The target is glutaredoxin.

Target sequence: MSNLSSHVTVYSSNGCGYCAMAKKLLAGKGVTPTEINIDSDRGKMAEMMARSGRRTVPQIFIGEYHVGGFDDLLALDRQGRLEPML

Starting binder sequence: PSKEEARKAVEEWGEKYGGELSDRDMGYILNAIMYLIDPELISKKNYKRGMKIIKKYPILLALLSTDDDDILFEVALILVLVNRKLREAQQ

Modelled complex:
Amino acid sequence: MSNLSSHVTVYSSNGCGYCAMAKKLLAGKGVTPTEINIDSDRGKMAEMMARSGRRTVPQIFIGEYHVGGFDDLLALDRQGRLEPML
Amino acid sequence: PSKEEARKAVEEWGEKYGGELSDRDMGYILNAIMYLIDPELISKKNYKRGMKIIKKYPILLALLSTDDDDILFEVALILVLVNRKLREAQQ
């Protein structure tokens, strides 16, 4: 039973391999993130930039915590720190 | 191959050949792998671009000639780690 309160958000774009990798990594942990696609919504691009300070996808958040991109998510997982946050 | 055998093969490939590829080329390879796992996420055009590069390296082509999504994803993960080390070494 998942009773985790943390809300995982992935800002993504169409055709983004790293975004697909982020979703698959999280799915392997039992998490389906809220995906925010920035290609068709200029307001979501601005939102991502304001929250992350970055212009690139993916950008991954666990609650309000900014994980970063896929490299950052992978590093967190390999350090054993990701699963406790989910 | 096992996940361990795949990991070793990708790491050895990266040490020998990874420096021949740009960060952009590595991205195309990753796109091709993710297309093999879920073609709805990656365009066929981007898949073909990645496969053109992959075909230059028989070890990569052999590793990706499987239906096992867990092996495919393991190859992708190790490629990300290899690419990160390569980019850090080039700074």

All structures and binding changes described here are computational predictions rather than experimental observations.

## Mutant 1

Q: Binder Met34, Phe73 and Leu77 surround target Met21, while binder Ile42 grazes target Gly15 to Gly17. What does M34E+I42W+F73K+L77Y do?

A: Computed binding goes down sharply, so the starting design remains the reference. No reliable bound arrangement emerges. Two new charges beside a nonpolar methionine are a plausible cause, though the four replacements cannot be judged separately.

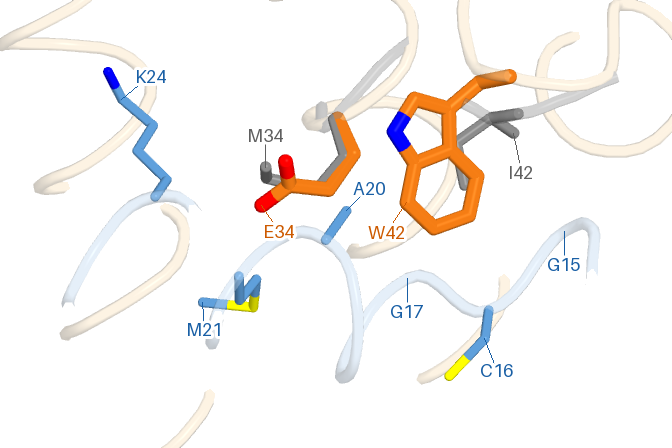
I42W and M34E are overlaid on the reference pose near target Gly15, Met21 and Lys24, with old side chains gray, new ones orange and target residues blue. Throughout, dashed lines are the polar contacts of just the one model drawn; a bond that most other predictions lack is treated as absent in the text.

## Mutant 2

Q: Binder Leu81 rests against target Leu74 and Arg78. How does L81T fare?

A: Computed binding is essentially unchanged, and the reference keeps leucine. Threonine forms a hydrogen bond with target Arg78, which may offset the lost packing.

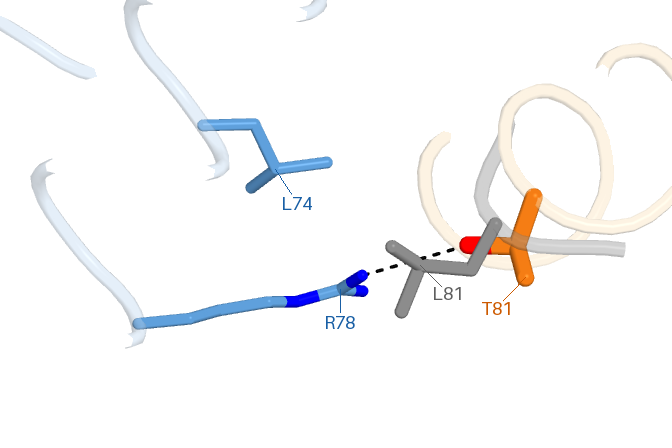
L81T is shown with target Leu74 and Arg78.

## Mutant 3

Q: Binder Ala76 sits against target Met21. What follows from A76R?

A: The modelled interaction gets much weaker, and the binder cannot be placed with confidence. A long, charged side chain probably does not fit where a methyl group meets methionine.

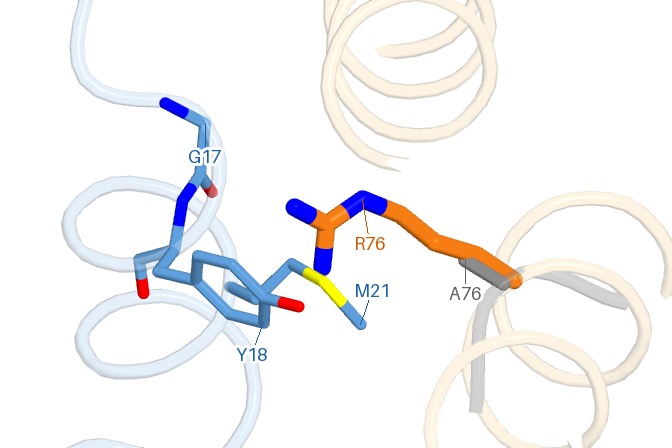
A76R is overlaid on the reference pose beside target Gly17, Tyr18 and Met21.

## Mutant 4

Q: Binder Asn31 hydrogen-bonds to the backbone of target Gly17. What is the effect of N31Q?

A: This mutant is predicted to bind more weakly. Glutamine bonds to the backbone of target Gly15 instead. Both side chains end in an amide, so the shorter reach of asparagine seems to suit this site better.

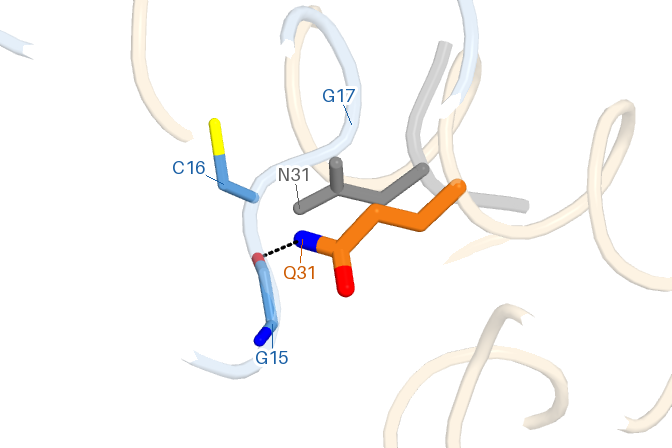
N31Q appears with target Gly15, Cys16 and Gly17.

## Mutant 5

Q: Binder Leu30 lies against target Tyr18 and Met21. What happens with L30E?

A: Computed binding goes down steeply. Glutamate hydrogen-bonds to target Tyr18, but binder Asn31 loses its bond to the target backbone, and binder Ala76 and Val80 leave target Met21 and Tyr18, respectively. Accommodating a charge here appears to disturb both contacting helices of the binder.

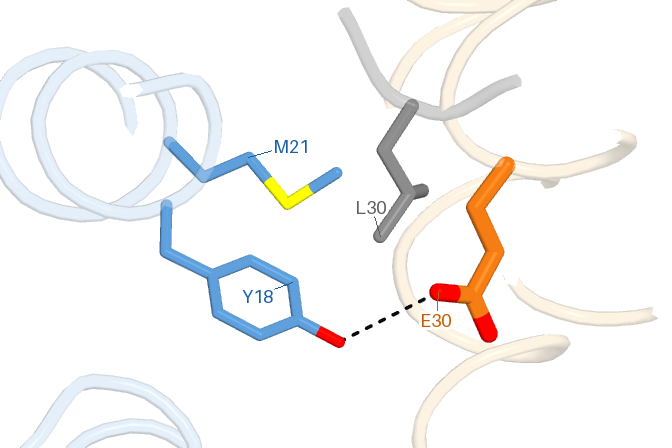
L30E is shown beside target Tyr18 and Met21.

## Mutant 6

Q: Binder Leu30 and Phe73 both contact target Met21, while binder Ile42 and Asn46 skim target Gly15. How does L30F+I42K+N46L+F73S compare?

A: It is predicted to bind far more weakly, with no dependable model of the complex. Crowding at position 30 or loss of the aromatic ring at 73 could contribute, but neither is tested alone.

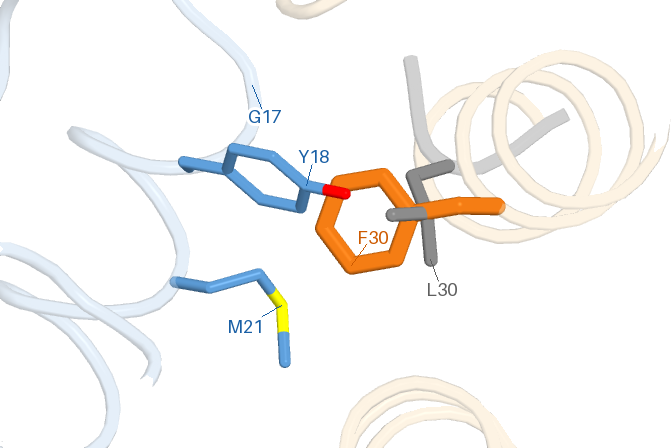
L30F is drawn with target Gly17, Tyr18 and Met21.

## Mutant 7

Q: Binder Leu30 touches target Tyr18 and Met21. What does L30A do?

A: Computed binding goes up sharply, and this mutant becomes the reference. Alanine keeps only the contact with target Tyr18. Binder Met34 now reaches target Gly17, binder Glu74 forms a salt bridge with target Arg78, and binder Arg84 packs against target Asp71, although binder Ile37 leaves target Lys24. The smaller side chain may let the helices settle into a better fit.

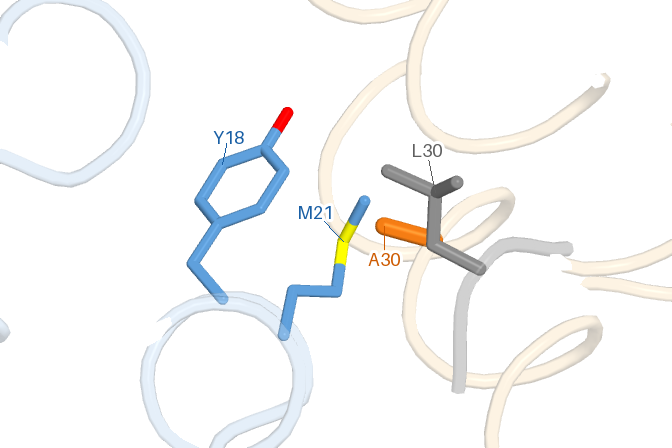
L30A is shown beside target Tyr18 and Met21.

## Mutant 8

Q: Binder Gly27, in a helix, makes only glancing contact with target Tyr18. What comes of G27A?

A: The modelled interaction gets stronger, so G27A joins L30A in the reference. The new methyl group rests on target Tyr18, while binder Arg84 loses a contact with target Ala75. Alanine probably helps by covering the tyrosine, and may also steady the helix.

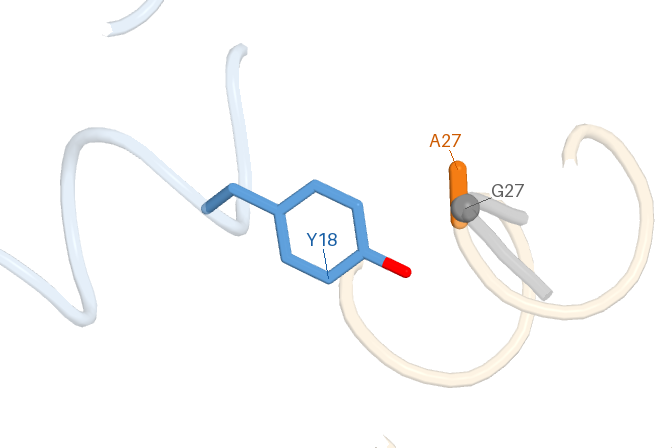
G27A appears next to target Tyr18.

## Mutant 9

Q: Binder Arg84 lies against target Asp71 and forms salt bridges with it and Asp72. How does R84I fare?

A: Computed binding goes down. Isoleucine still touches target Asp71 but cannot pair with either negative charge, which likely explains the loss.

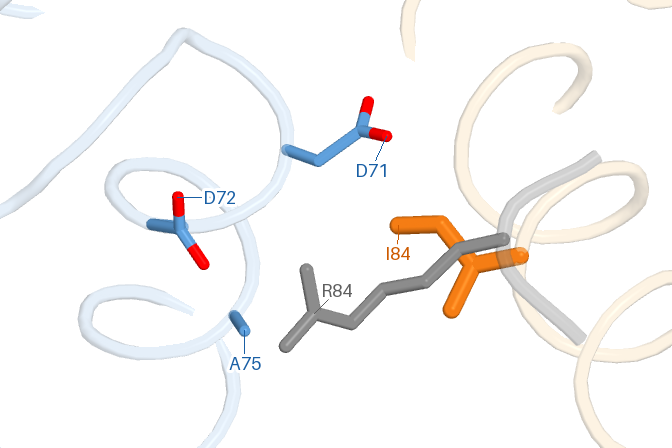
R84I is shown with target Asp71, Asp72 and Ala75.

## Mutant 10

Q: Binder Met26 brushes target Tyr18, binder Met34 and Phe73 flank target Met21, and binder Arg84 pairs with target Asp71 and Asp72. What happens with M26F+M34E+F73L+R84S?

A: The modelled interaction gets far weaker, and no trustworthy pose is found. A charge at a nonpolar contact and the removal of the salt-bridging arginine are both suspects, but their shares are unknown.

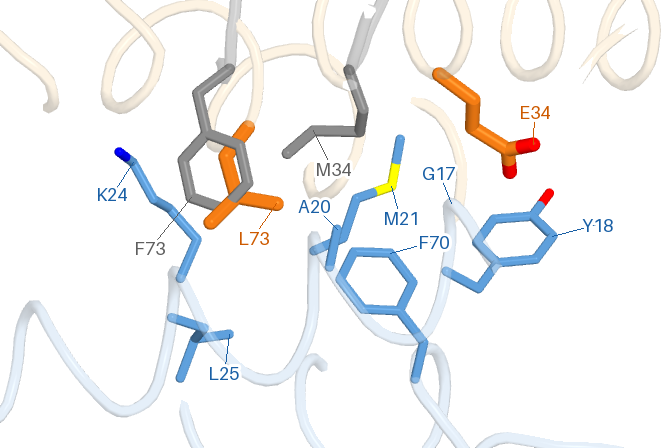
M34E and F73L are drawn among target residues including Ala20, Met21, Lys24 and Leu25.

## Mutant 11

Q: Binder Ala27 meets target Tyr18, binder Asn31 bonds to target Gly17, binder Met34 covers target Gly17, Ala20 and Met21, and binder Leu81 contacts target Leu74 and Arg78. What does A27M+N31Q+M34S+L81E do?

A: This mutant is predicted to bind much more weakly. Binder Met27 and Ser34 hardly reach the target, and Gln31 has no lasting contact. Binder Glu81 gains a salt bridge to target Arg78, and binder Ile37 and Leu41 gain packing, but these apparently cannot make up for the losses.

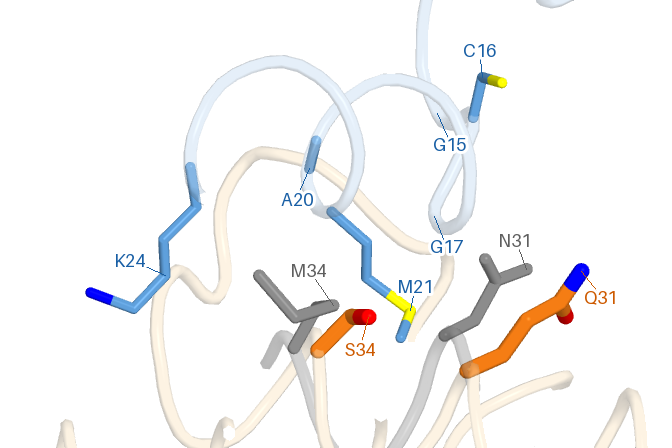
M34S and N31Q are shown near target Gly15, Gly17, Ala20 and Met21.

## Mutant 12

Q: Binder Ile37 has no consistent target contact in the reference. What is the effect of I37D?

A: Computed binding goes down a long way. Aspartate forms a salt bridge with target Lys24, and some packing is gained elsewhere. However, binder Ala30 leaves target Tyr18, and binder Asn31 and Met34 lose their hold on target Gly17. The new charge pair may pull the helix away from more valuable contacts.

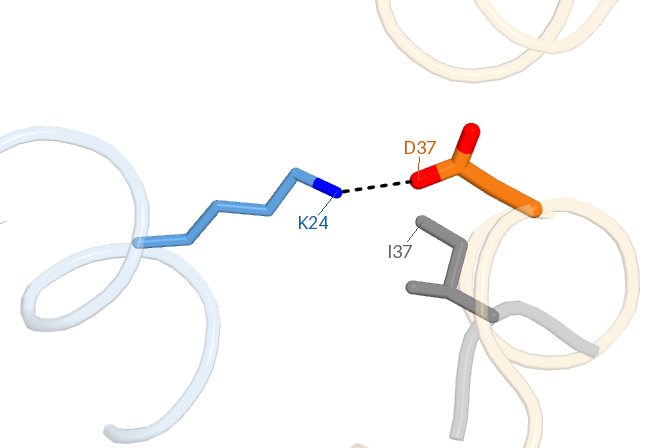
I37D appears with target Lys24.

## Mutant 13

Q: Binder Leu41, in a loop, lightly touches target Gly15 and Ala20. How does L41E compare?

A: The modelled interaction stays about level, and the reference is unchanged. Glutamate lies against target Ala20 and forms a salt bridge with target Lys23, while binder Ile37 regains target Lys24. Binder Met34 and Ile42 lose target Gly17 and Gly15, respectively, so gains and losses may cancel.

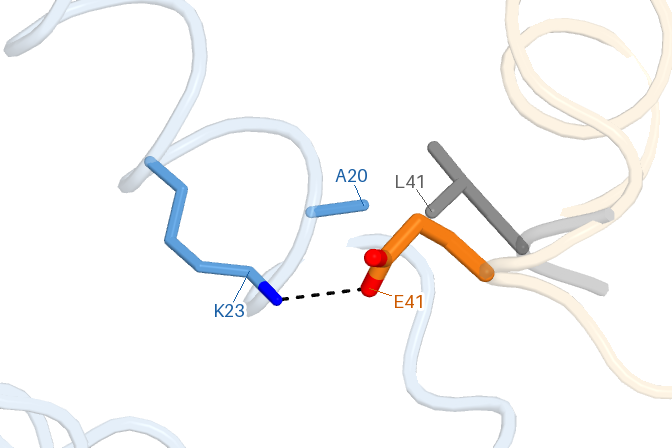
L41E is shown with target Ala20 and Lys23.

## Mutant 14

Q: Binder Asn31 bonds to target Gly17, binder Ile42 touches target Gly15, binder Leu77 sits on target Phe70 and Leu74, and binder Arg84 pairs with target Asp71 and Asp72. What follows from N31Q+I42L+L77F+R84K?

A: Computed binding goes down greatly, leaving the binder's placement uncertain. Each replacement keeps its broad chemical class, suggesting that shape and reach matter too. N31Q is unfavorable alone but need not explain the whole drop.

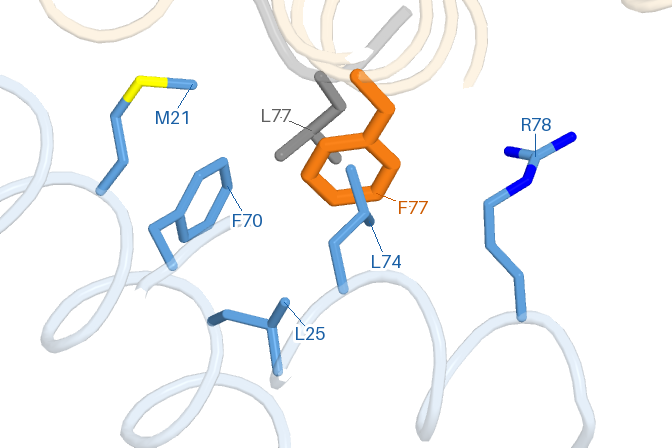
L77F is drawn with target Met21, Leu25, Phe70, Leu74 and Arg78.

## Mutant 15

Q: Binder Gly18, Asp38 and Ser43 make no lasting target contact, and binder Leu41 grazes target Gly15 and Ala20. What does G18I+D38E+L41E+S43T do?

A: This mutant is predicted to bind more tightly and becomes the reference. Binder Glu41 contacts target Ala20, pairs with target Lys23 and makes a hydrogen bond from backbone to backbone with target Gly15. Binder Glu38 and Thr43 only skim the target, and Ile18 has no steady contact. The backbone of binder Met26 now bonds to target Tyr18, while binder Ile37 and Arg84 regain target Lys24 and Ala75, respectively. Since L41E alone is neutral, its companions may help position the loop, though none can be singled out.

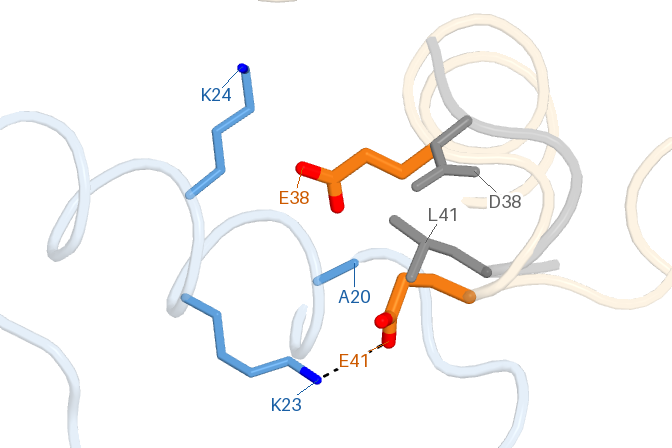
L41E and D38E are shown with target Ala20, Lys23 and Lys24.

## Mutant 16

Q: Binder Ala27 rests on target Tyr18. What happens with A27V?

A: Computed binding holds roughly steady, and the reference keeps alanine. Valine also contacts target Tyr18, but the backbone of binder Met26 loses its bond to that tyrosine, perhaps cancelling any benefit of the larger nonpolar surface.

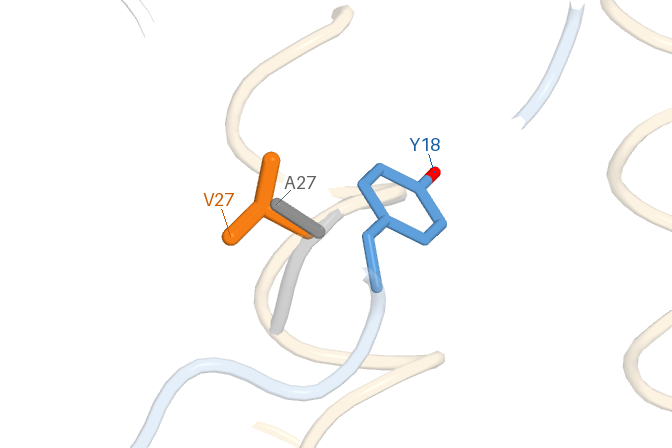
A27V appears next to target Tyr18.

## Mutant 17

Q: Binder Leu77 nestles against target Phe70 and Leu74. How does L77F fare alone?

A: The modelled interaction gets much weaker. Phenylalanine keeps both contacts and reaches target Met21, which binder Phe73 loses. Binder Glu38 takes over from Ile37 at target Lys24, forming a salt bridge. The rigid ring probably displaces neighbors that already fit well.

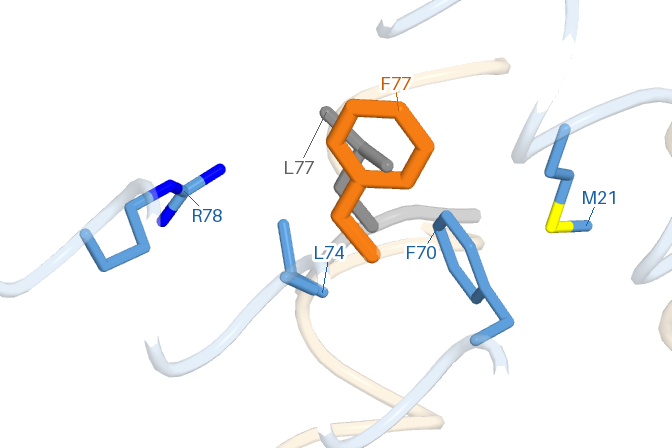
L77F is shown with target Met21, Phe70, Leu74 and Arg78.

## What the predictions favor

The best design is mutant 15, which carries G18I+G27A+L30A+D38E+L41E+S43T and is predicted to bind far more tightly than the start.

Final binder sequence: PSKEEARKAVEEWGEKYIGELSDRDMAYIANAIMYLIEPEEITKKNYKRGMKIIKKYPILLALLSTDDDDILFEVALILVLVNRKLREAQQ

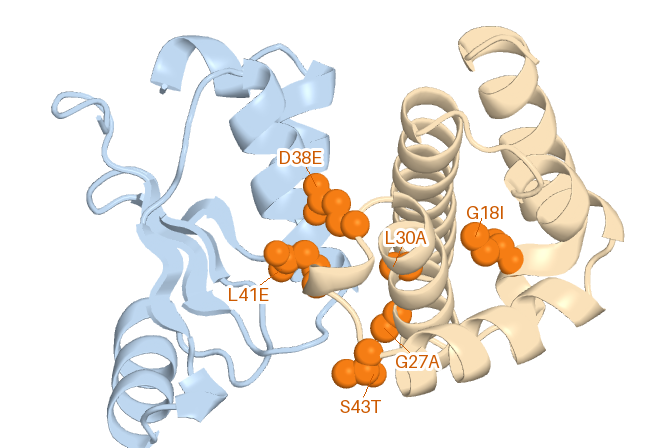
The final complex has the target in pale blue and the binder in pale orange, with side chains that differ from the start as orange spheres.

The predictions favor a closely fitted nonpolar center. Target Tyr18 is best met by small binder side chains: alanine at 30, and alanine or valine at 27. Binder Met34, Phe73 and Ala76 enclose target Met21, although positions 34 and 73 are varied only in combinations. Binder Leu77 and Val80 cover target Phe70 and Leu74, while binder position 81 accepts leucine or threonine.

Around this center, the favored design has well-placed polar groups. Binder Asn31 bonds to the backbone of target Gly17, binder Arg84 pairs with target Asp71 and Asp72, and binder Glu74 pairs with target Arg78. Binder Glu41 meets target Lys23, with a computed gain only alongside other replacements.

The predictions argue against glutamate at binder position 30, arginine at 76, phenylalanine at 77, glutamine at 31, aspartate at 37 and isoleucine at 84. An added salt bridge or hydrogen bond is not expected to help when it costs the central packing.